# Refining a nanobody against SAGA-associated factor 29

The surface this nanobody covered on SAGA-associated factor 29, from Pancrustacea, was a patch of strands and loops where acidic side chains lay among tyrosines, threonines and a few aliphatic residues. Every structure and effect on binding here was computed rather than measured.

Target: MQLHTAAVNDMVACLVRGSEGEDNWILAEVVSYNPATNKYEVDDIDEEQKERHTLSRRRVYPLPLMRANPEVNPEALYPKGSIVMALYPQTTCFYKAVINRLPTLATEEYEVLFEDPTYADGYSPPLMVAQRYVIQIKDVSKKK

Starting nanobody: EVQLVESGGGLVQAGGSLRLSCVASGISVRYSFMAWYRQPPGNERDWVATIPQSRTKYADSVKGRFTVSRDNAKNTLYLQMNSLEPEDTATYYCWDPQKSIWGQGTLVTVSS

A model of the two together, with the target as the first chain:
Amino acid sequence: MQLHTAAVNDMVACLVRGSEGEDNWILAEVVSYNPATNKYEVDDIDEEQKERHTLSRRRVYPLPLMRANPEVNPEALYPKGSIVMALYPQTTCFYKAVINRLPTLATEEYEVLFEDPTYADGYSPPLMVAQRYVIQIKDVSKKK
Amino acid sequence: EVQLVESGGGLVQAGGSLRLSCVASGISVRYSFMAWYRQPPGNERDWVATIPQSRTKYADSVKGRFTVSRDNAKNTLYLQMNSLEPEDTATYYCWDPQKSIWGQGTLVTVSS
């Protein structure tokens, strides 16, 4: 459930369909929202591959500026072992990962393990991802 | 289904160059985090290079000699290999973290 409608210039995670018909979660910026069609326009922030997408509201996931403060509201953090979508460092795409270690301060990042079947246990070595860019999407994409 | 098909390998003399190709289907290289790996004969698979959407990182052993690029229209990832050394002899693979399938790879043999 989304807690608020994303505003113009908000950063969002978006579900876009690639040229091969596959689904991709990407980092994007809101350009506009059209209430007559219930669609967002978002800009892909990849400077080399800029593209504007028109997406239904259900494909747009807000990334709020406020971060959970582990000392004040630890319940807002995703627990260890949670399956999440996390922004891979130095990319604009979100990939499936598991929470390995929680931040202990509001400024600290999650430690995540990305799914990577080339490793024996199926996960990458630990990587750090800012809290803002770690999301749990309850409307799991339906695969046929 | 996702498939990654490598090509462009062959026999080359030390100091030479080759360009490898990885044609993807089932994923778009535009949105994909991708990497090149290589497996020297009798050894484990080694990381060569990683291309995030905006910036490429290279293993120290290939830095300055290898360059990764994409052609989104052809859904293809490239590895340009220059100043090849016998230690570069390996089967080269491309990789995408959303899928677990390794193809046959493409063999590069660098003769002294």

Numbering runs sequentially along each chain, without an antibody scheme. The starting nanobody was the first working design.

## 1. K57R

Binder Lys57, in CDR2, only grazed target Gln90. If I had to sum up the prediction for K57R in a word, it'd be better.

Arg57 formed a salt bridge with target Asp116, hydrogen-bonded to Thr118 and Tyr119, and rested against Tyr119. Its broad guanidinium group probably suited this cluster of acceptors. Binder Trp47 and Thr50 also engaged target Thr118, although some packing elsewhere disappeared. K57R joined the working design.

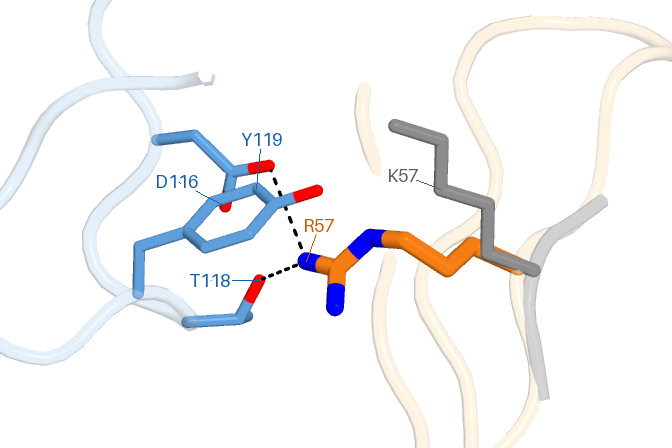
K57R, with the old side chain gray, the new one orange, and target Asp116, Thr118 and Tyr119 blue. Only one of the repeated predictions is pictured each time, with dashes for its possible hydrogen bonds; the description keeps to bonds found in a majority of the models.

## 2. I27A, S28A and R30Y

In the binder's CDR1, Ile27 brushed target Glu20 and Glu22, Ser28 hydrogen-bonded to target Ser19 and Glu22, and Arg30 formed salt bridges with target Asp44 and Glu51. These replacements led to a large loss of predicted affinity.

No reliable pose emerged. Removing a hydroxyl and a positive charge plausibly undermined the loop's polar contacts, but the individual effects were not separable.

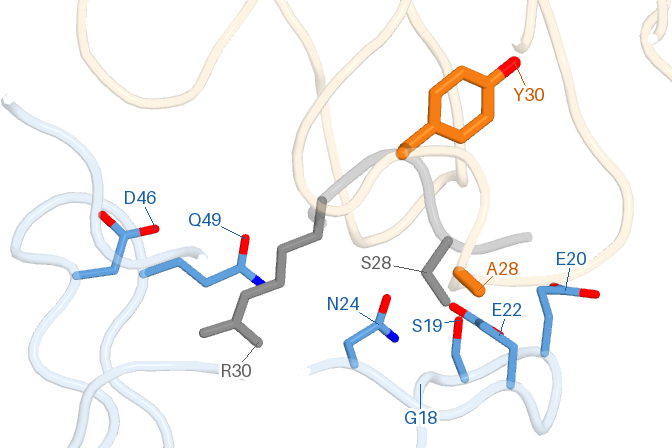
S28A and R30Y overlaid on the earlier pose, near target Ser19, Glu22, Asp46 and Gln49.

## 3. Q53P

Binder Gln53, in CDR2, hydrogen-bonded to target Asp46 and Thr92 and lay against Thr91 and Cys93. The Q53P variant's modelled binding was weaker than the working design's.

Pro53 touched target Thr91 and Tyr95 but made no hydrogen bonds to the target, suggesting that packing could not replace the polar amide.

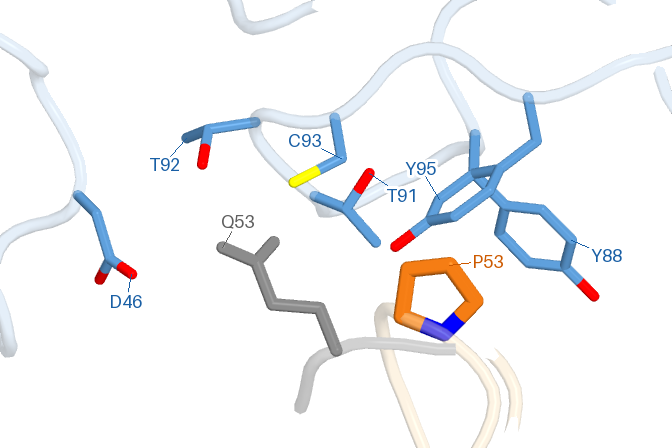
Q53P beside target Asp46, Thr91, Thr92, Cys93 and Tyr95.

## 4. G26R

Binder Gly26, in CDR1, hydrogen-bonded through its backbone to target Glu20. With G26R made, predicted binding went down.

Arg26 kept that bond and gained no salt bridge. The contacts did not explain the decline, though glycine's backbone freedom may have mattered.

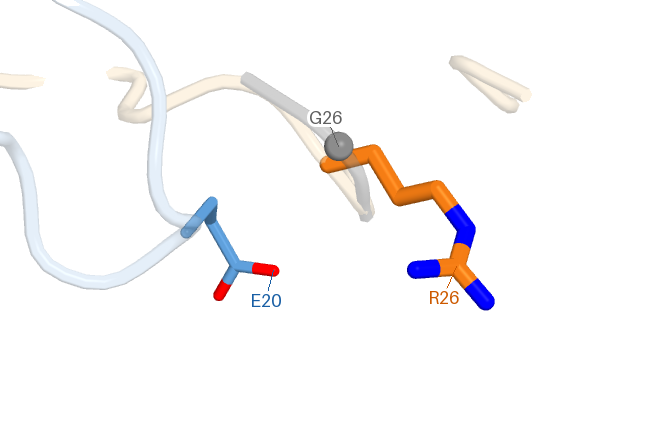
G26R beside target Glu20.

## 5. F33Y

Binder Phe33, in CDR1, nestled against target Tyr88, Tyr95 and Asp116. As for F33Y, it was predicted to bind more loosely.

Tyr33 kept those neighbours and added a hydrogen bond to Asp116, while binder Thr50 lost its packing against target Thr118. Accommodating the hydroxyl and stripping away its water may have cost more than the bond returned.

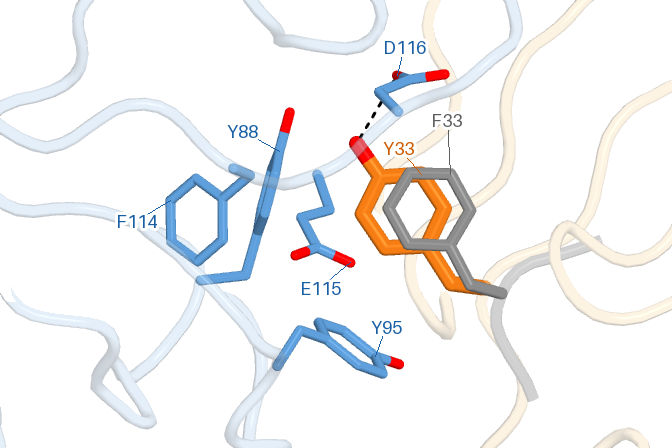
F33Y among target Tyr88, Tyr95 and Asp116.

## 6. R57N

Binder Arg57 linked CDR2 to target Asp116, Thr118 and Tyr119. In a word, the prediction for R57N was worse.

Asn57 merely skimmed target Tyr88, and binder Thr50 let go of target Thr118. New CDR3 contacts apparently could not compensate. Alongside the lysine comparison, this suggested that arginine's reach and hydrogen-bonding geometry mattered beyond charge alone.

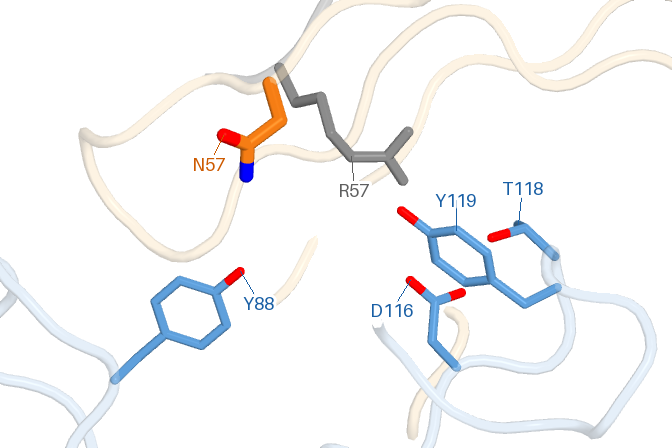
R57N with target Tyr88, Asp116, Thr118 and Tyr119.

## 7. R30F

Binder Arg30, in CDR1, paired with target Asp44 and Glu51 and hydrogen-bonded to the backbone of Gln49. R30F brought a steep loss of predicted affinity.

The variant could not be placed with confidence. An uncharged ring was probably a poor partner for these carboxylates, consistent with the design containing R30Y.

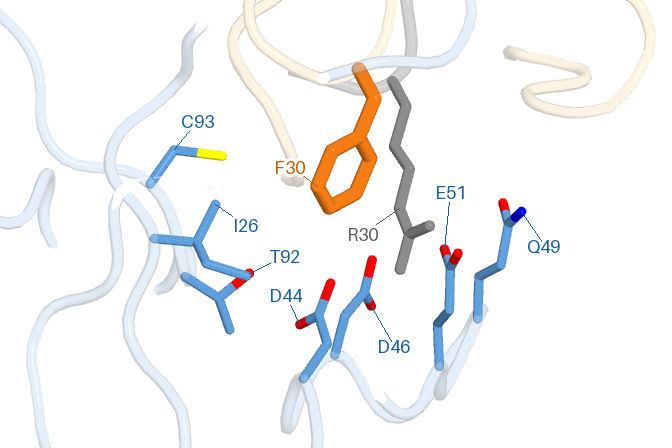
R30F overlaid on the earlier pose, near target Asp44, Gln49 and Glu51.

## 8. G26Y, F33N and P97I

In the binder's CDR1, Gly26 bonded to target Glu20 and Phe33 lay against target Tyr88, Tyr95 and Asp116; in CDR3, Pro97 met target Pro117. This variant's computed binding was far weaker than the working design's.

Tyr26 lost the backbone bond, Asn33 held only target Tyr95, and Ile97 shifted to target Asp116. Losing the ring at position 33 was a plausible cause, but any of the replacements could have contributed.

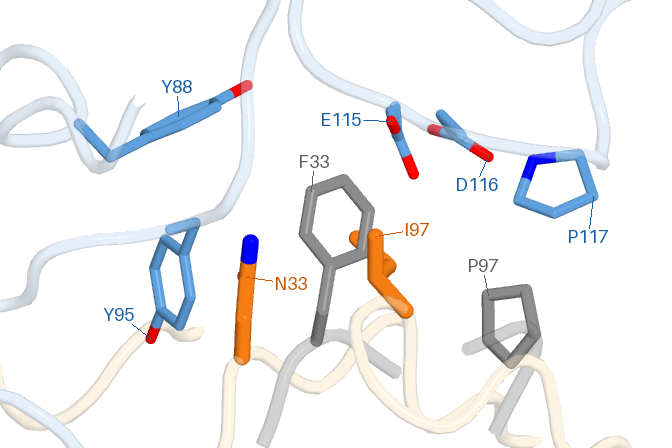
F33N and P97I near target Tyr88, Tyr95, Asp116 and Pro117.

## 9. F33R

This replacement changed only binder Phe33, the CDR1 ring against target Tyr88, Tyr95 and Asp116. With F33R in place, predicted binding fell sharply.

Arg33 still met the tyrosines but formed no salt bridge with Asp116, and binder Trp47 and Thr50 lost target Thr118. An unpaired charge probably fitted badly in this aromatic setting.

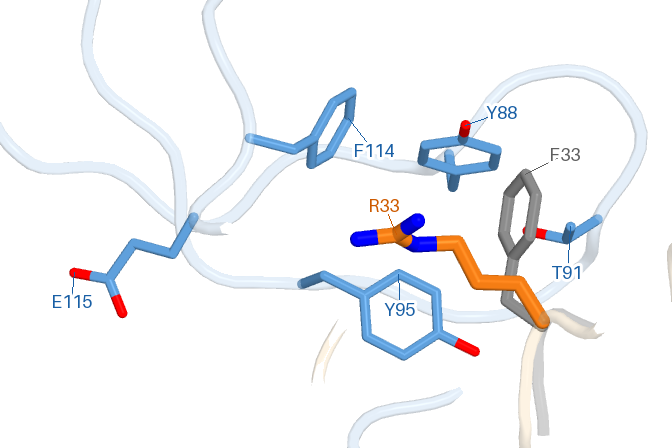
F33R near target Tyr88, Thr91 and Tyr95, with the old binder overlaid on the new pose.

## 10. S28R, A35R and R55Q

In the binder's CDR1, Ser28 bonded to target Ser19 and Glu22, and Ala35 grazed target Thr118; in CDR2, Arg55 skirted target Tyr88 through Thr91. As for this combination, it was predicted to bind far more loosely.

There was no dependable pose to inspect. Arginines at formerly small positions may have crowded the interface, however acidic the target.

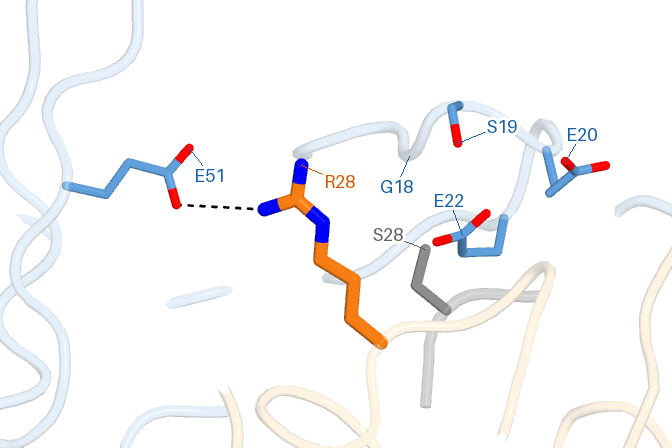
S28R near target Ser19, Glu20 and Glu22.

## 11. Y31H

Binder Tyr31, in CDR1, covered target Val16, Gly18, Asn24, Ile26 and Cys93, with its backbone bonded to target Tyr95. My one-word summary of the Y31H prediction would be worse.

His31 lost Val16 and Gly18, and binder Ser28 lost target Ser19, although binder Arg30 gained a salt bridge with target Asp46. The smaller, more polar ring probably covered the strands less well.

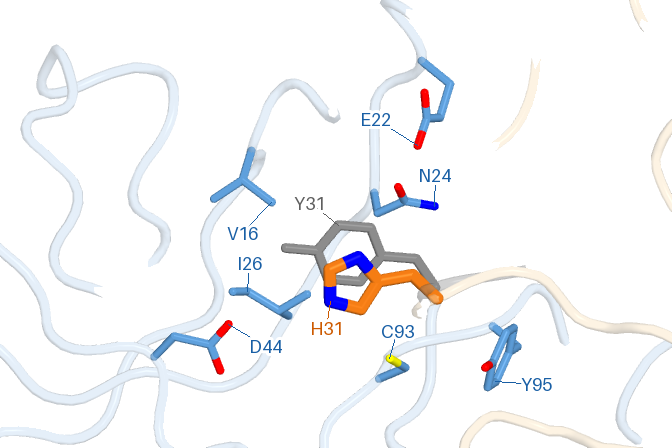
Y31H against target Val16, Asn24, Ile26 and Cys93.

## 12. Y31L

The same binder tyrosine, spread over the patch from target Val16 to Cys93, became leucine. Y31L gave a loss of predicted affinity.

Leu31 kept the backbone bond but packed only against target Asn24 and Ile26, and binder Ser28 again lost target Ser19. Hydrophobicity alone seemed insufficient, since both leucine and histidine lacked tyrosine's span.

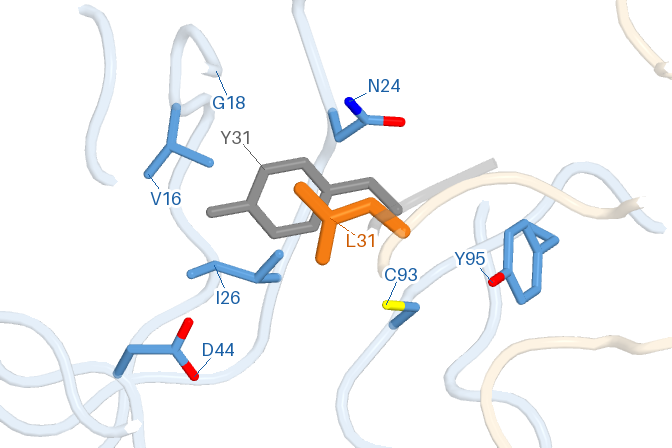
Y31L with target Val16, Gly18, Asn24, Ile26 and Cys93.

## 13. S28T

Binder Ser28, in CDR1, hydrogen-bonded to target Ser19 and Glu22. The S28T variant's modelled binding was on par with the working design's.

Thr28 bonded to target Glu22 and the backbones of Ser19 and Glu20, and touched Gly18. Either small hydroxyl side chain apparently served, and serine stayed.

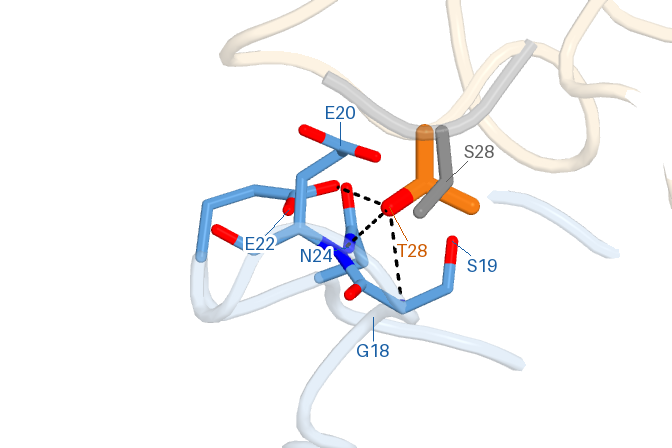
S28T beside target Gly18, Ser19, Glu20 and Glu22.

## 14. R55F

Binder Arg55, in CDR2, made only glancing contact with target Tyr88, Pro89, Gln90 and Thr91. With R55F made, predicted binding went up.

Phe55 settled against target Tyr88 and Gln90, and binder Ser54 gained a hydrogen bond to the Gln90 backbone. A flat ring probably fitted this loop better than a flexible, unpaired charge. R55F joined K57R in the working design.

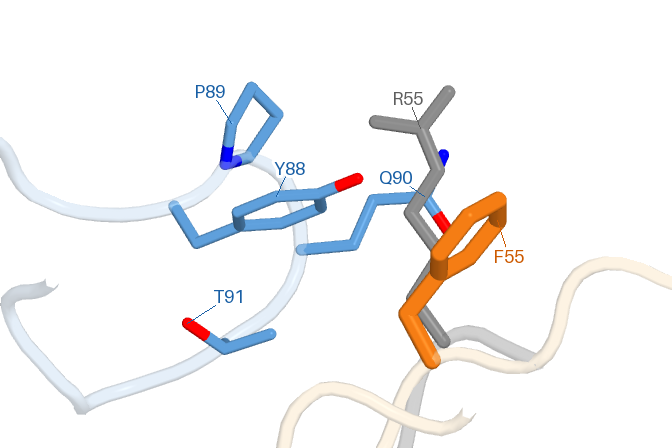
R55F beside target Tyr88, Pro89, Gln90 and Thr91.

## 15. S28E, F33G and S54F

In the binder's CDR1, Ser28 bonded to target Ser19 and Glu22, and Phe33 now lay against target Tyr95 and Asp116; in CDR2, Ser54 bonded to target Gln90. Regarding this trio, the prediction was much looser binding.

The pose was uncertain. Repulsion between glutamates, a cavity left by the ring and a lost serine hydrogen bond were all possible contributors.

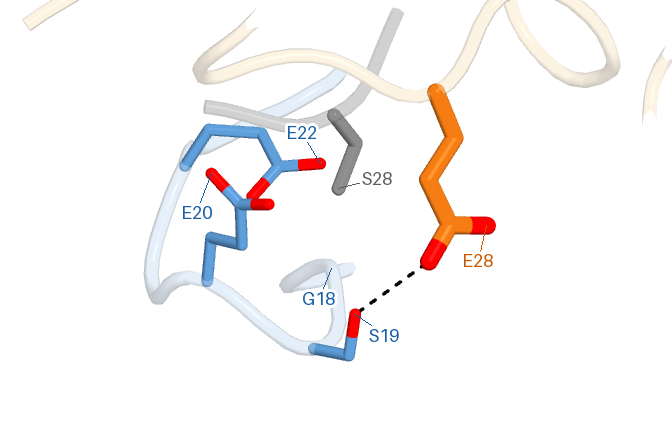
S28E near target Ser19, Glu20 and Glu22.

## 16. M34L

Binder Met34, in CDR1, had no persistent contact with the target. In a word, the prediction for M34L was neutral.

Leu34 made none either, as might be expected of a conservative replacement off the contact surface. Methionine stayed.

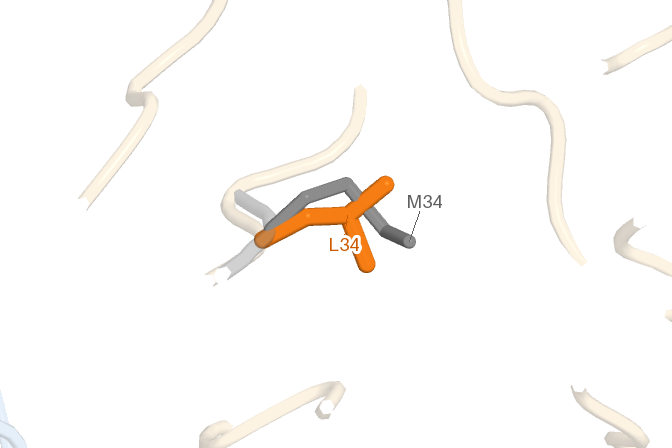
M34L, with no target residue close enough to be drawn.

## 17. S32A, P52I and P97S

Binder Ser32 in CDR1 brushed target Tyr95, Pro52 in CDR2 rested on target Tyr88, and Pro97 in CDR3 met target Pro117. Together, the replacements gave a gain in predicted affinity.

Ile52 reached both target Tyr88 and Tyr95, while Ala32 remained peripheral. Ser97 only grazed target Pro117, and binder Thr50 lost its packing against target Thr118. Isoleucine's wider nonpolar contact may have helped, but no design isolated it. All three replacements were carried forward.

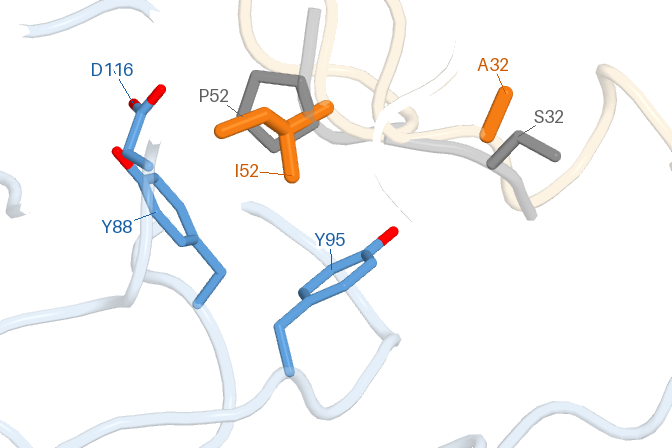
P52I and S32A near target Tyr88, Tyr95 and Asp116.

## 18. I27V

Binder Ile27, in CDR1, lightly touched target Glu20 and Glu22. The I27V variant's computed binding roughly matched the working design's.

Val27 was equally peripheral, so the missing carbon probably mattered little. Isoleucine stayed.

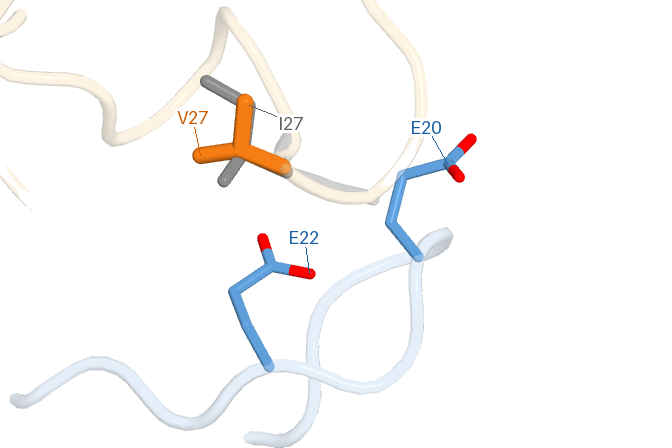
I27V beside target Glu20 and Glu22.

## What the predictions favored

The best design carried S32A, P52I, R55F, K57R and P97S. It had a confidently modelled interface and was predicted to bind far better than the starting nanobody.

Final sequence: EVQLVESGGGLVQAGGSLRLSCVASGISVRYAFMAWYRQPPGNERDWVATIIQSFTRYADSVKGRFTVSRDNAKNTLYLQMNSLEPEDTATYYCWDSQKSIWGQGTLVTVSS

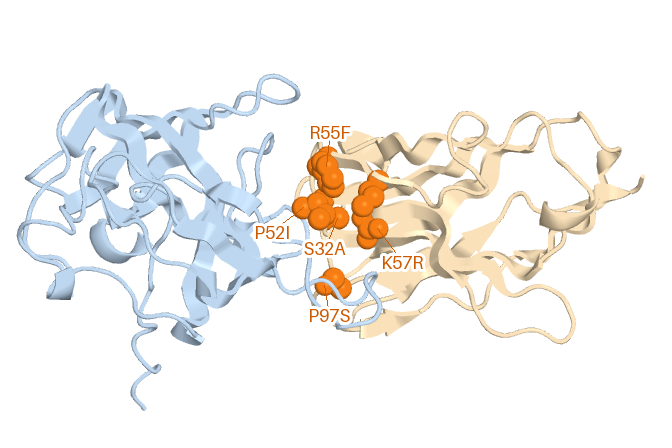
The final complex, with the target pale blue, the binder pale orange and the changed side chains as orange spheres.

In the binder's CDR1, the predictions favored glycine at 26, a small hydroxyl side chain at 28, arginine at 30 facing target Asp44 and Glu51, tyrosine at 31 across the strands, and phenylalanine at 33 against target Tyr95. Positions 27 and 34 tolerated conservative replacements.

In CDR2, they favored glutamine at 53 for hydrogen bonds to target Thr92, phenylalanine at 55 against target Tyr88, and arginine at 57 for target Asp116, Thr118 and Tyr119. Isoleucine at 52 was supported only together with Ala32 and Ser97.

They argued against removing the paired arginines, shrinking Tyr31, making position 33 more polar or putting proline at 53. They also discouraged adding arginine simply because the target was acidic: positive charge appeared useful where it actually reached a carboxylate.